# Recognizing the strand surface of ribosomal protein uL24

Exposed hydrocarbon, backbone polar groups and basic side chains lie close together on this surface of large ribosomal subunit protein uL24 from Myxococcota. A partner, here a helical minibinder of 92 residues, must compensate for the water it displaces from each. All structures and binding effects below are inferred by computation, not observed.

Target sequence: MMGQRLKKDDMVVVIAGRDKGAQGRVLKVMKDRERVLVEGINVVRRHTSPTPQNPEGGIIEKELPVHVSNVMIWDDSAETRTRVRYETDDEGQKTRVTVKGGKSLD

Starting binder sequence: GGEDEEDEEEDEEAESQAIAEYLIDSLISVAKKLAAEGTDPEVIALVAKVLNDPEYFVALFEKFEEIPPEYMSLSSEERIARLVALVKEVAQ

Folding the sequences together gives this model.
Amino acid sequence: MMGQRLKKDDMVVVIAGRDKGAQGRVLKVMKDRERVLVEGINVVRRHTSPTPQNPEGGIIEKELPVHVSNVMIWDDSAETRTRVRYETDDEGQKTRVTVKGGKSLD
Amino acid sequence: GGEDEEDEEEDEEAESQAIAEYLIDSLISVAKKLAAEGTDPEVIALVAKVLNDPEYFVALFEKFEEIPPEYMSLSSEERIARLVALVKEVAQ
Repeated sequence: MMGQRLKKDDMVVVIAGRDKGAQGRVLKVMKDRERVLVEGINVVRRHTSPTPQNPEGGIIEKELPVHVSNVMIWDDSAETRTRVRYETDDEGQKTRVTVKGGKSLD
Repeated sequence: GGEDEEDEEEDEEAESQAIAEYLIDSLISVAKKLAAEGTDPEVIALVAKVLNDPEYFVALFEKFEEIPPEYMSLSSEERIARLVALVKEVAQ
């Protein structure tokens, strides 16, 4: 088990691009494209036009995918971005643990 | 080094933003057109599904990124037909 694998609900921080430094939870991992959706990151906002049926109009917001290389796990207890490593628990299952803070992610 | 890498990511993000803005506008326009014509309620429901569900929207977005730029040379009706076909592909 090599390299960092992101999972839904991981807290991450953006390390490159226009949202650098922003944090969010992983909404979806797209392994085929090496991309991830992160809440609040790479958001497009569109104001929709008022219509007779909806005279107020509206705002549509969508998170767009970012490449996995642009994010890292955020360890909130250590308040730092970090890589992960694997440990084996008492039941023989592999778990992800943050390198910097020793926090179990699973 | 890292500044060159950061610049490439910002350019890619700007392109992704522009594509997503176009898709959102196009989906809304299609829904309004079909509703005004009183036709294709099944398609209107699929468009709403894509606009309301992040997984379906991202699936459409990724398929749309693969369309050649010649798409913009098509007529408005041909573009609508192609977009509807993609919506059906990802949401049905």

Initially, the binder's first helix runs past target Asn42, Val44 and Arg46, its second touches target Lys62, and its third covers target Met30 and Pro65. Target residues are always identified as such; all others belong to the binder. Each trial modifies the working design, the best so far.

## Trial 1: leucine in place of Glu6, proline in place of Glu21

In the first helix, Glu6 grazes target Lys20, while Glu21 rests on target Val44 and Arg46. This form is predicted to perform far worse than the working design and is dropped. No reliable pose emerges, plausibly because proline, lacking an amide hydrogen, disrupts the helix.

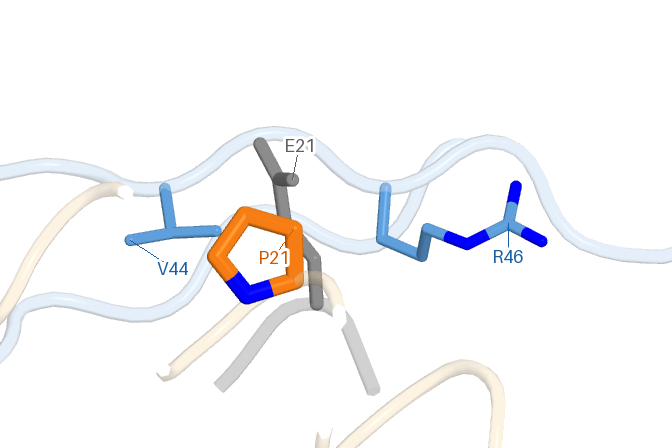
Proline in place of Glu21 beside target Val44 and Arg46, with the old side chain gray, the new orange and target residues blue. These views use one predicted model apiece and draw its polar contacts as dashes; the description keeps to bonds found in a majority of the models.

## Trial 2: glutamine in place of Ala20, tryptophan in place of Ile24, glutamate in place of Phe57

Ala20 meets target Val44 and Leu64, Ile24 meets target Arg46 and Ile60, and third-helix Phe57 lies against target Lys62. The mutations seem to hurt predicted binding severely and are discarded. The binder cannot be placed confidently; crowding and lost aromatic packing are both possible causes.

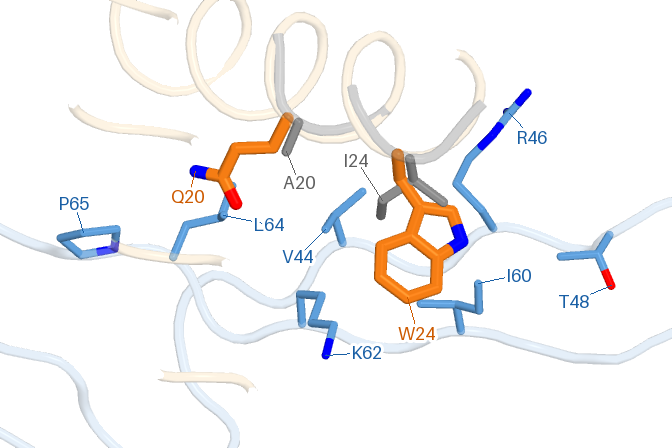
Tryptophan in place of Ile24 and glutamine in place of Ala20, overlaid on the earlier pose near target Val44, Arg46, Ile60 and Leu64.

## Trial 3: asparagine in place of Lys32

Late in the first helix, Lys32 brushes target Ser49. The binder carrying asparagine outperforms the working design in predicted binding and replaces it. Asn32 only grazes target Thr51, and Glu9 loses its hydrogen bond to target Asn70, so the contacts do not explain the gain.

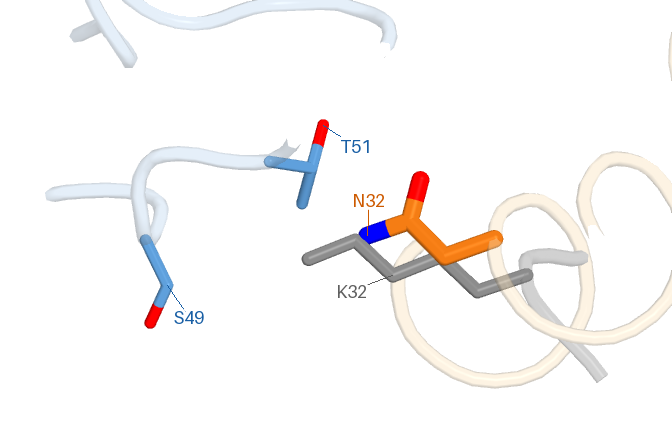
Asparagine in place of Lys32 near target Ser49 and Thr51.

## Trial 4: alanine in place of Glu9, glycine in place of Ala20

Glu9 now skims target Ala16 and Asn70; Ala20 sits against target Val44 and Leu64. The predicted effect is favorable, and both mutations are kept. Ala9 settles on target Ala16, Gly20 makes little contact, and Ser16 gains a hydrogen bond to target Asn42 and contact with target Leu64. Smaller side chains may let the helix seat closer.

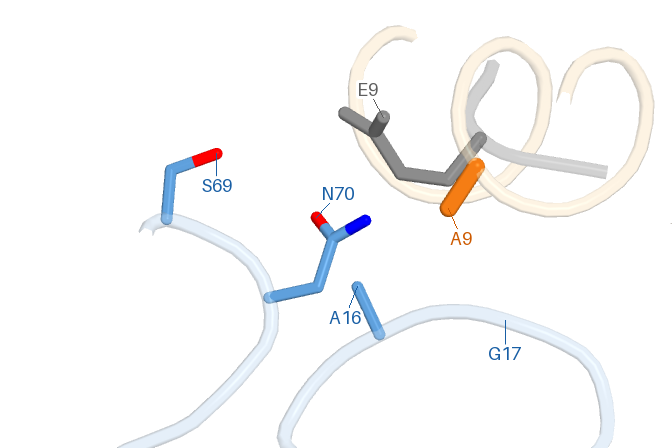
Alanine in place of Glu9 near target Ala16 and Asn70.

## Trial 5: histidine in place of Asn32, tryptophan in place of Val50

Asn32 now hydrogen-bonds to the backbone of target Pro50, and second-helix Val50 scarcely reaches target Lys62. The variant is a weaker predicted binder and is set aside. His32 trades the hydrogen bond for packing against target Thr48 and Thr51, perhaps a poor exchange, while Trp50 finds no lasting contact.

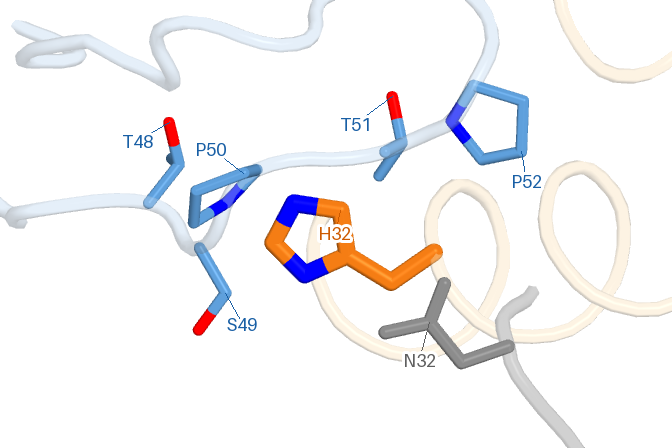
Histidine in place of Asn32 near target Thr48, Pro50 and Thr51.

## Trial 6: aspartate in place of Glu6, lysine in place of Gln17, valine in place of Ile24

Glu6 touches target Ala16, Gln17 hydrogen-bonds to target Asn42 and the target Val43 backbone, and Ile24 spans target Val44, Arg46 and Ile60. This form performs worse in prediction and is dropped. Asp6 bonds to the target Gly17 backbone, but Lys17 loses glutamine's hydrogen bonds and Val24 reaches only target Arg46. The losses probably outweigh the gain.

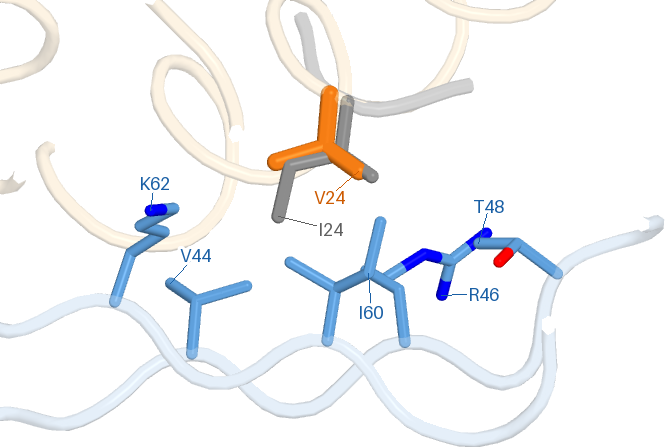
Valine in place of Ile24 near target Val44, Arg46 and Ile60.

## Trial 7: phenylalanine in place of Gln17, valine in place of Ile28, aspartate in place of Glu65

Gln17 bonds to target Asn42 and Val43, Ile28 covers target Thr48 and Thr51, and third-helix Glu65 pairs with target Arg35. The combination appears to damage modelled binding greatly and is rejected. Phe17 lies against target Arg18 and Val44 but cannot supply the amide's hydrogen bonds. Val28 keeps only target Thr48, and Asp65 seems too short for the salt bridge.

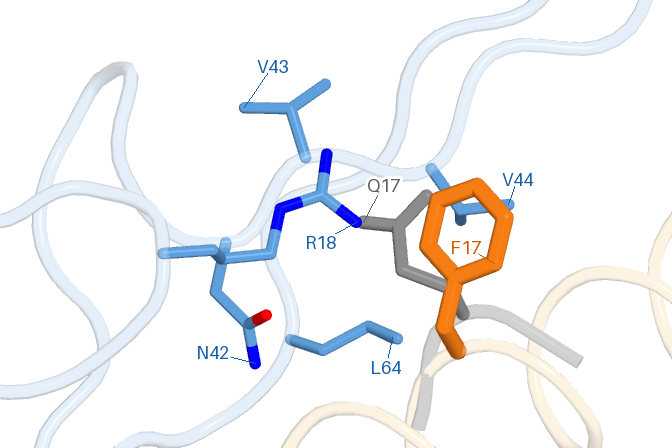
Phenylalanine in place of Gln17 near target Arg18, Asn42 and Val44.

## Trial 8: aspartate in place of Glu10, leucine in place of Glu12, glutamine in place of Glu21, phenylalanine in place of Ile24

Glu10 meets target Gly17 and Arg18, and Glu12 skims target His67 and Asn70. Glu21 and Ile24 share target Val44 and Arg46. The resulting binder falls far below the working design in predicted binding and is discarded. Phe24 additionally reaches target Arg45 and Lys62, but the pose shifts, Asp10 retains little contact and Ser16 loses its bond to target Asn42. The ring may gain contacts by displacing the helix.

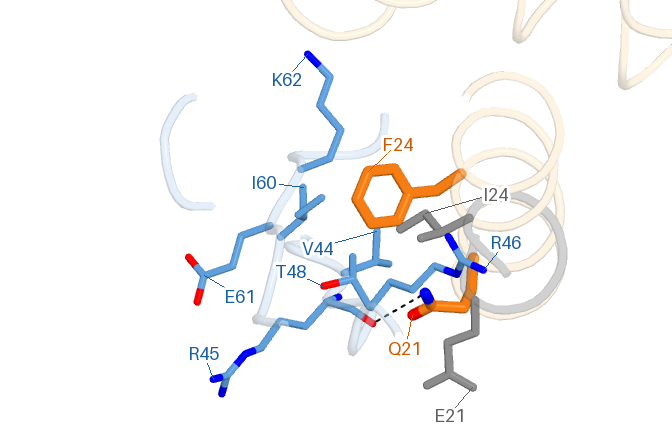
Phenylalanine in place of Ile24 and glutamine in place of Glu21 near target Val44, Arg46 and Lys62.

## Trial 9: aspartate in place of Glu6, alanine in place of Gly20, tyrosine in place of Phe61, serine in place of Pro68

Glu6 touches target Ala16, Gly20 grazes target Val44 and Leu64, and Phe61 covers target Leu64 and Pro65. Pro68, in a loop, has no steady partner. The predicted effect is about neutral, so the working design stands. Asp6 pairs with target Lys20 and Ala20 restores its packing, while Tyr61 and Ser16 lose target Leu64. Gains and losses may cancel.

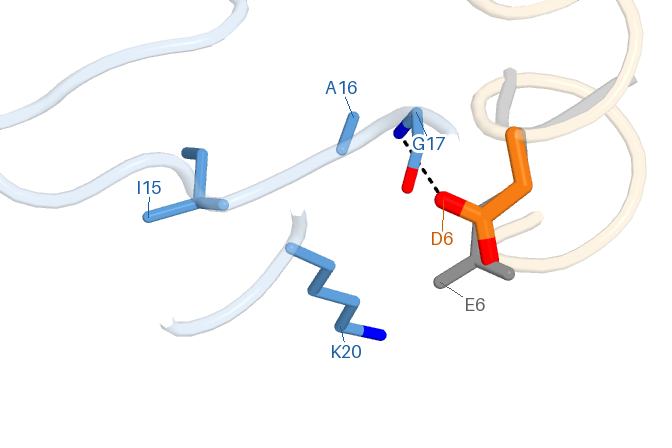
Aspartate in place of Glu6 near target Ala16, Gly17 and Lys20.

## Trial 10: alanine in place of Ile24, isoleucine in place of Ala31, Asn32 and Phe61

Ile24 and Phe61 together cover target Val44, Arg46, Ile60, Leu64 and Pro65. Ala31 brushes target Pro52, and Asn32 bonds to target Pro50. This is a far weaker predicted binder and is dropped. No dependable pose remains, perhaps because packing is eroded on two helices while a hydrogen bond is also removed.

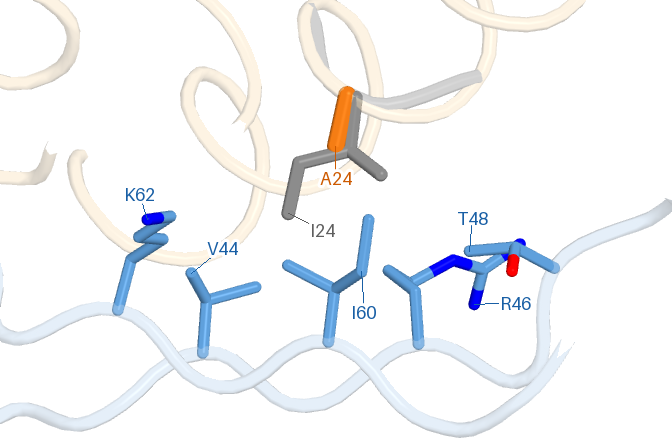
Alanine in place of Ile24, overlaid on the earlier pose near target Val44, Arg46 and Ile60.

## Trial 11: glutamine in place of Glu13, aspartate in place of Glu55 and Glu66

Glu13 bonds to the target Arg18 backbone, close to target Asp19. In the third helix, Glu55 skims target Lys28 and Glu66 pairs with target Arg33. This form is predicted to perform better and becomes the working design. Gln13 keeps the backbone bond and adds hydrogen bonds to target Asp19 and Asn42. Asp55 forms a salt bridge with target Lys28, and Asp66 retains target Arg33. Relief of repulsion between carboxylates and the new ion pair may both contribute.

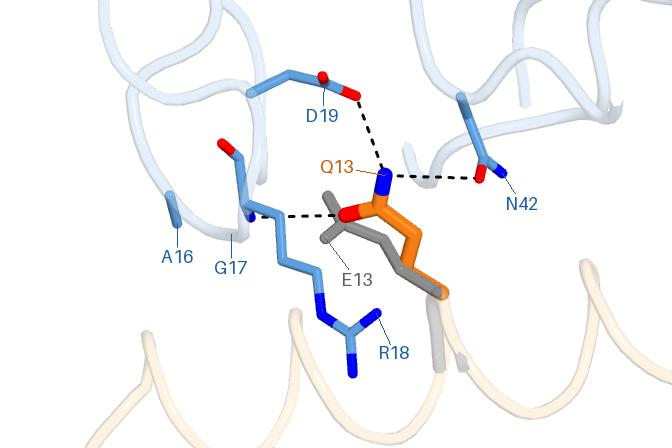
Glutamine in place of Glu13 near target Arg18, Asp19 and Asn42.

## Trial 12: asparagine in place of Ile28, glutamate in place of Ala35

Ile28 contacts target Thr48, Thr51 and Ile60; Ala35 rests on target Pro52. The pair seems neutral for predicted binding and is not adopted. Glu35 keeps target Pro52, Asn28 keeps only target Thr48, and Asn32 loses a hydrogen bond to target Ser49. The contacts leave this tolerance unexplained.

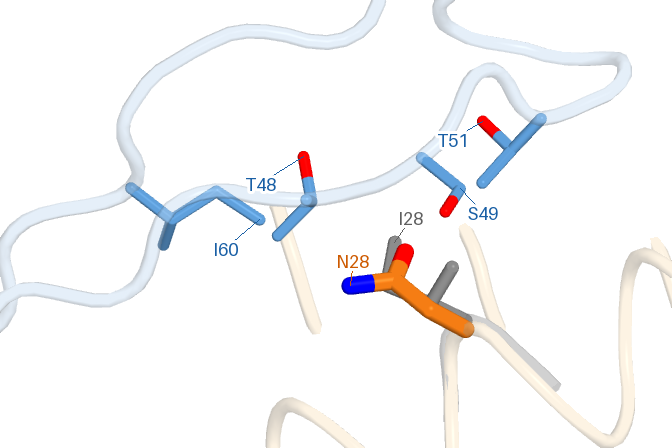
Asparagine in place of Ile28 near target Thr48, Thr51 and Ile60.

## Trial 13: phenylalanine in place of Gln17, leucine in place of Asn32, glutamine in place of Leu51

Hydrogen bonds link Gln17 to target Asn42 and Val43, Asn32 to target Ser49 and Pro50, and the Leu51 backbone to target Lys62. The mutated binder greatly underperforms the working design in prediction and is rejected. Its placement is uncertain. Losing both amides is a likely cause, though Gln51 might also unsettle the second helix.

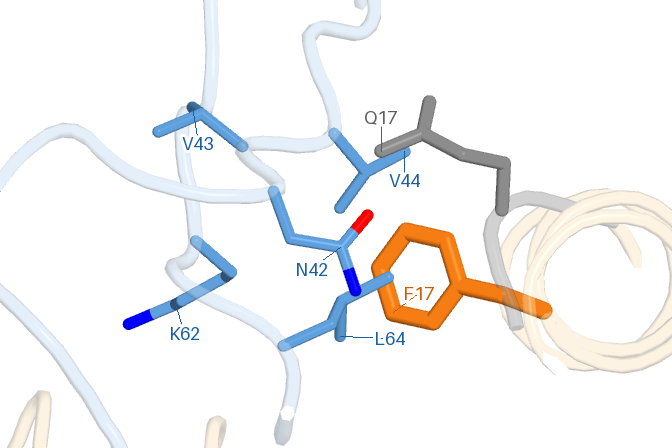
Phenylalanine in place of Gln17, overlaid on the earlier pose near target Asn42, Val43 and Val44.

## Trial 14: asparagine in place of Ser16, glutamate in place of Asp25, methionine in place of Ala31, leucine in place of Phe61

Ser16 bonds to target Asn42, Asp25 pairs with target Arg46, Ala31 has no steady partner, and Phe61 covers target Leu64 and Pro65. The computed effect is favorable, and all four are kept. In a shifted pose, Asn16 meets target Arg35, and the longer Glu25 both pairs with and lies along target Arg46. Leu61 keeps target Pro65, while Met31 remains unengaged. Ile24 gains target Lys62 and Leu64 as some contacts early in its helix lapse, suggesting a benefit from reseating the whole binder.

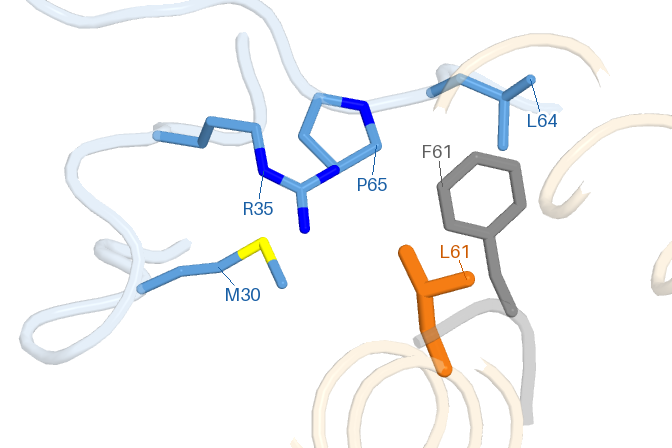
Leucine in place of Phe61 near target Leu64 and Pro65.

## Trial 15: serine in place of Asn16, leucine in place of Val58, glutamine in place of Glu62, arginine in place of Glu65

Asn16 touches target Arg35, Val58 target Lys28 and Met30, and Glu62 target Met30 and Arg33. Glu65 bridges both arginines. The mutations seem to hurt predicted binding badly and are dropped. The pose moves: Ser16 regains target Asn42 and Leu58 packs more widely, but Gln62 loses target Arg33 and Arg65 has no stable partner. Reversing a charge beside the arginines is a plausible cause.

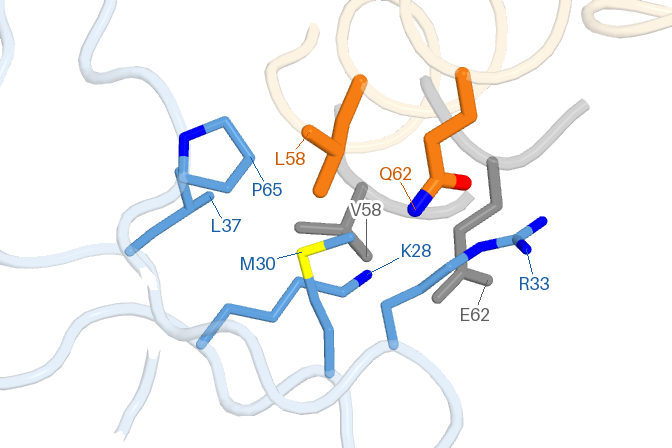
Leucine in place of Val58 and glutamine in place of Glu62 near target Lys28, Met30 and Arg33.

## Trial 16: glutamate in place of Gln17 and Gly20, leucine in place of Glu62, asparagine in place of Asp66

Gln17 bonds to target Asn42, Gly20 grazes target Leu64, and Glu62 and Asp66 engage target Arg33. This form is predicted to perform far worse and is discarded. The binder shifts, with Glu17 moving to target Gly17 and Arg18 and Glu20 taking over target Asn42. Leu62 still touches target Arg33, but Asn66 loses the salt bridge and Leu51 its bond to target Lys62. Position 20 may lack room for glutamate in the previous pose.

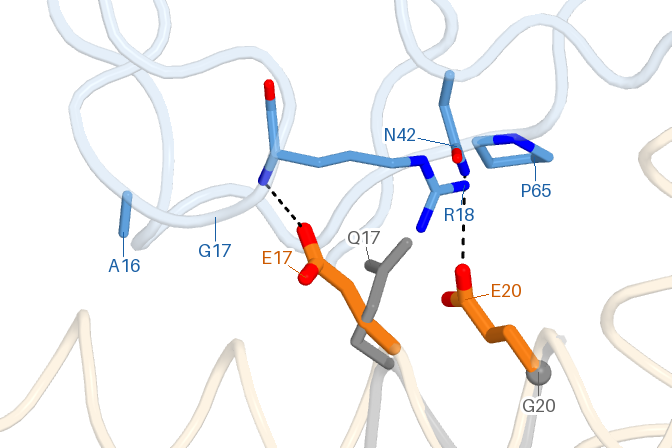
Glutamate in place of Gln17 and Gly20 near target Gly17, Arg18 and Asn42, with the old binder overlaid on the new pose.

## Trial 17: tyrosine in place of Gln17, arginine in place of Val58

Gln17 bonds to target Asn42, and Val58 rests on target Lys28 and Met30. The variant is a far weaker predicted binder and is not kept. No trustworthy pose appears. Tyrosine may not fit the amide's site, and arginine may be repelled by target Lys28.

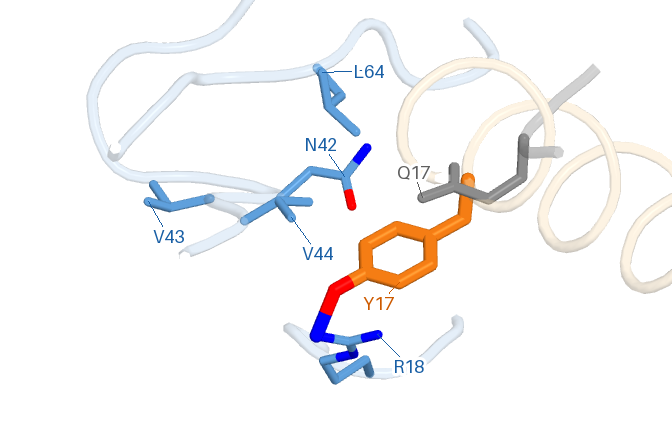
Tyrosine in place of Gln17 near target Asn42, Val43 and Val44.

## What the site asks of a binder

The best design is that of trial 14, which also inherits the mutations of trials 3, 4 and 11. It is predicted to bind far better than the start.

Final binder sequence: GGEDEEDEAEDEQAENQAIGEYLIESLISVMNKLAAEGTDPEVIALVAKVLNDPDYFVALLEKFEDIPPEYMSLSSEERIARLVALVKEVAQ

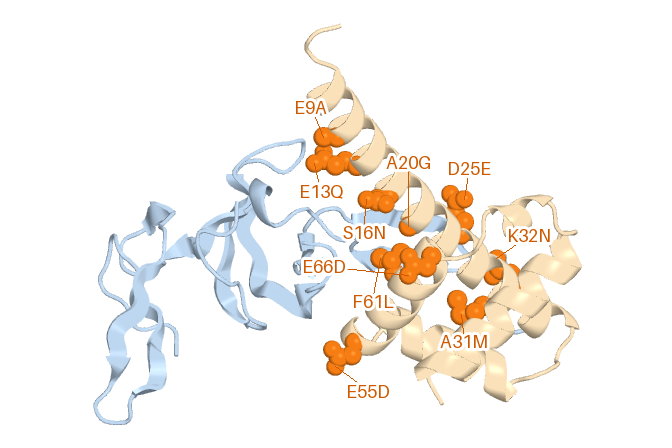
The final complex, with the target pale blue, the binder pale orange and side chains that differ from the start as orange spheres.

Along the first helix, the predictions favor amides at 13, 17 and 32, with Gln17 facing target Asn42 and Asn32 facing the loop at target Ser49. They favor glycine or alanine at 20, isoleucine at 24 over target Val44 and Leu64, and an acid at 25 for target Arg46. Position 28 appears more tolerant.

Elsewhere, the favored design anchors the Leu51 backbone to target Lys62, packs hydrophobic residues at 57, 58 and 61, and presents acids at 55, 62, 65 and 66 to target Lys28, Arg33 and Arg35.

Only the asparagine at 32 is tested alone, so the other preferences are inferred from combinations. Within that limit, the predictions argue against proline within the first helix, replacing Gln17, long side chains at 20, resizing Ile24, and positive charge at 58 or 65.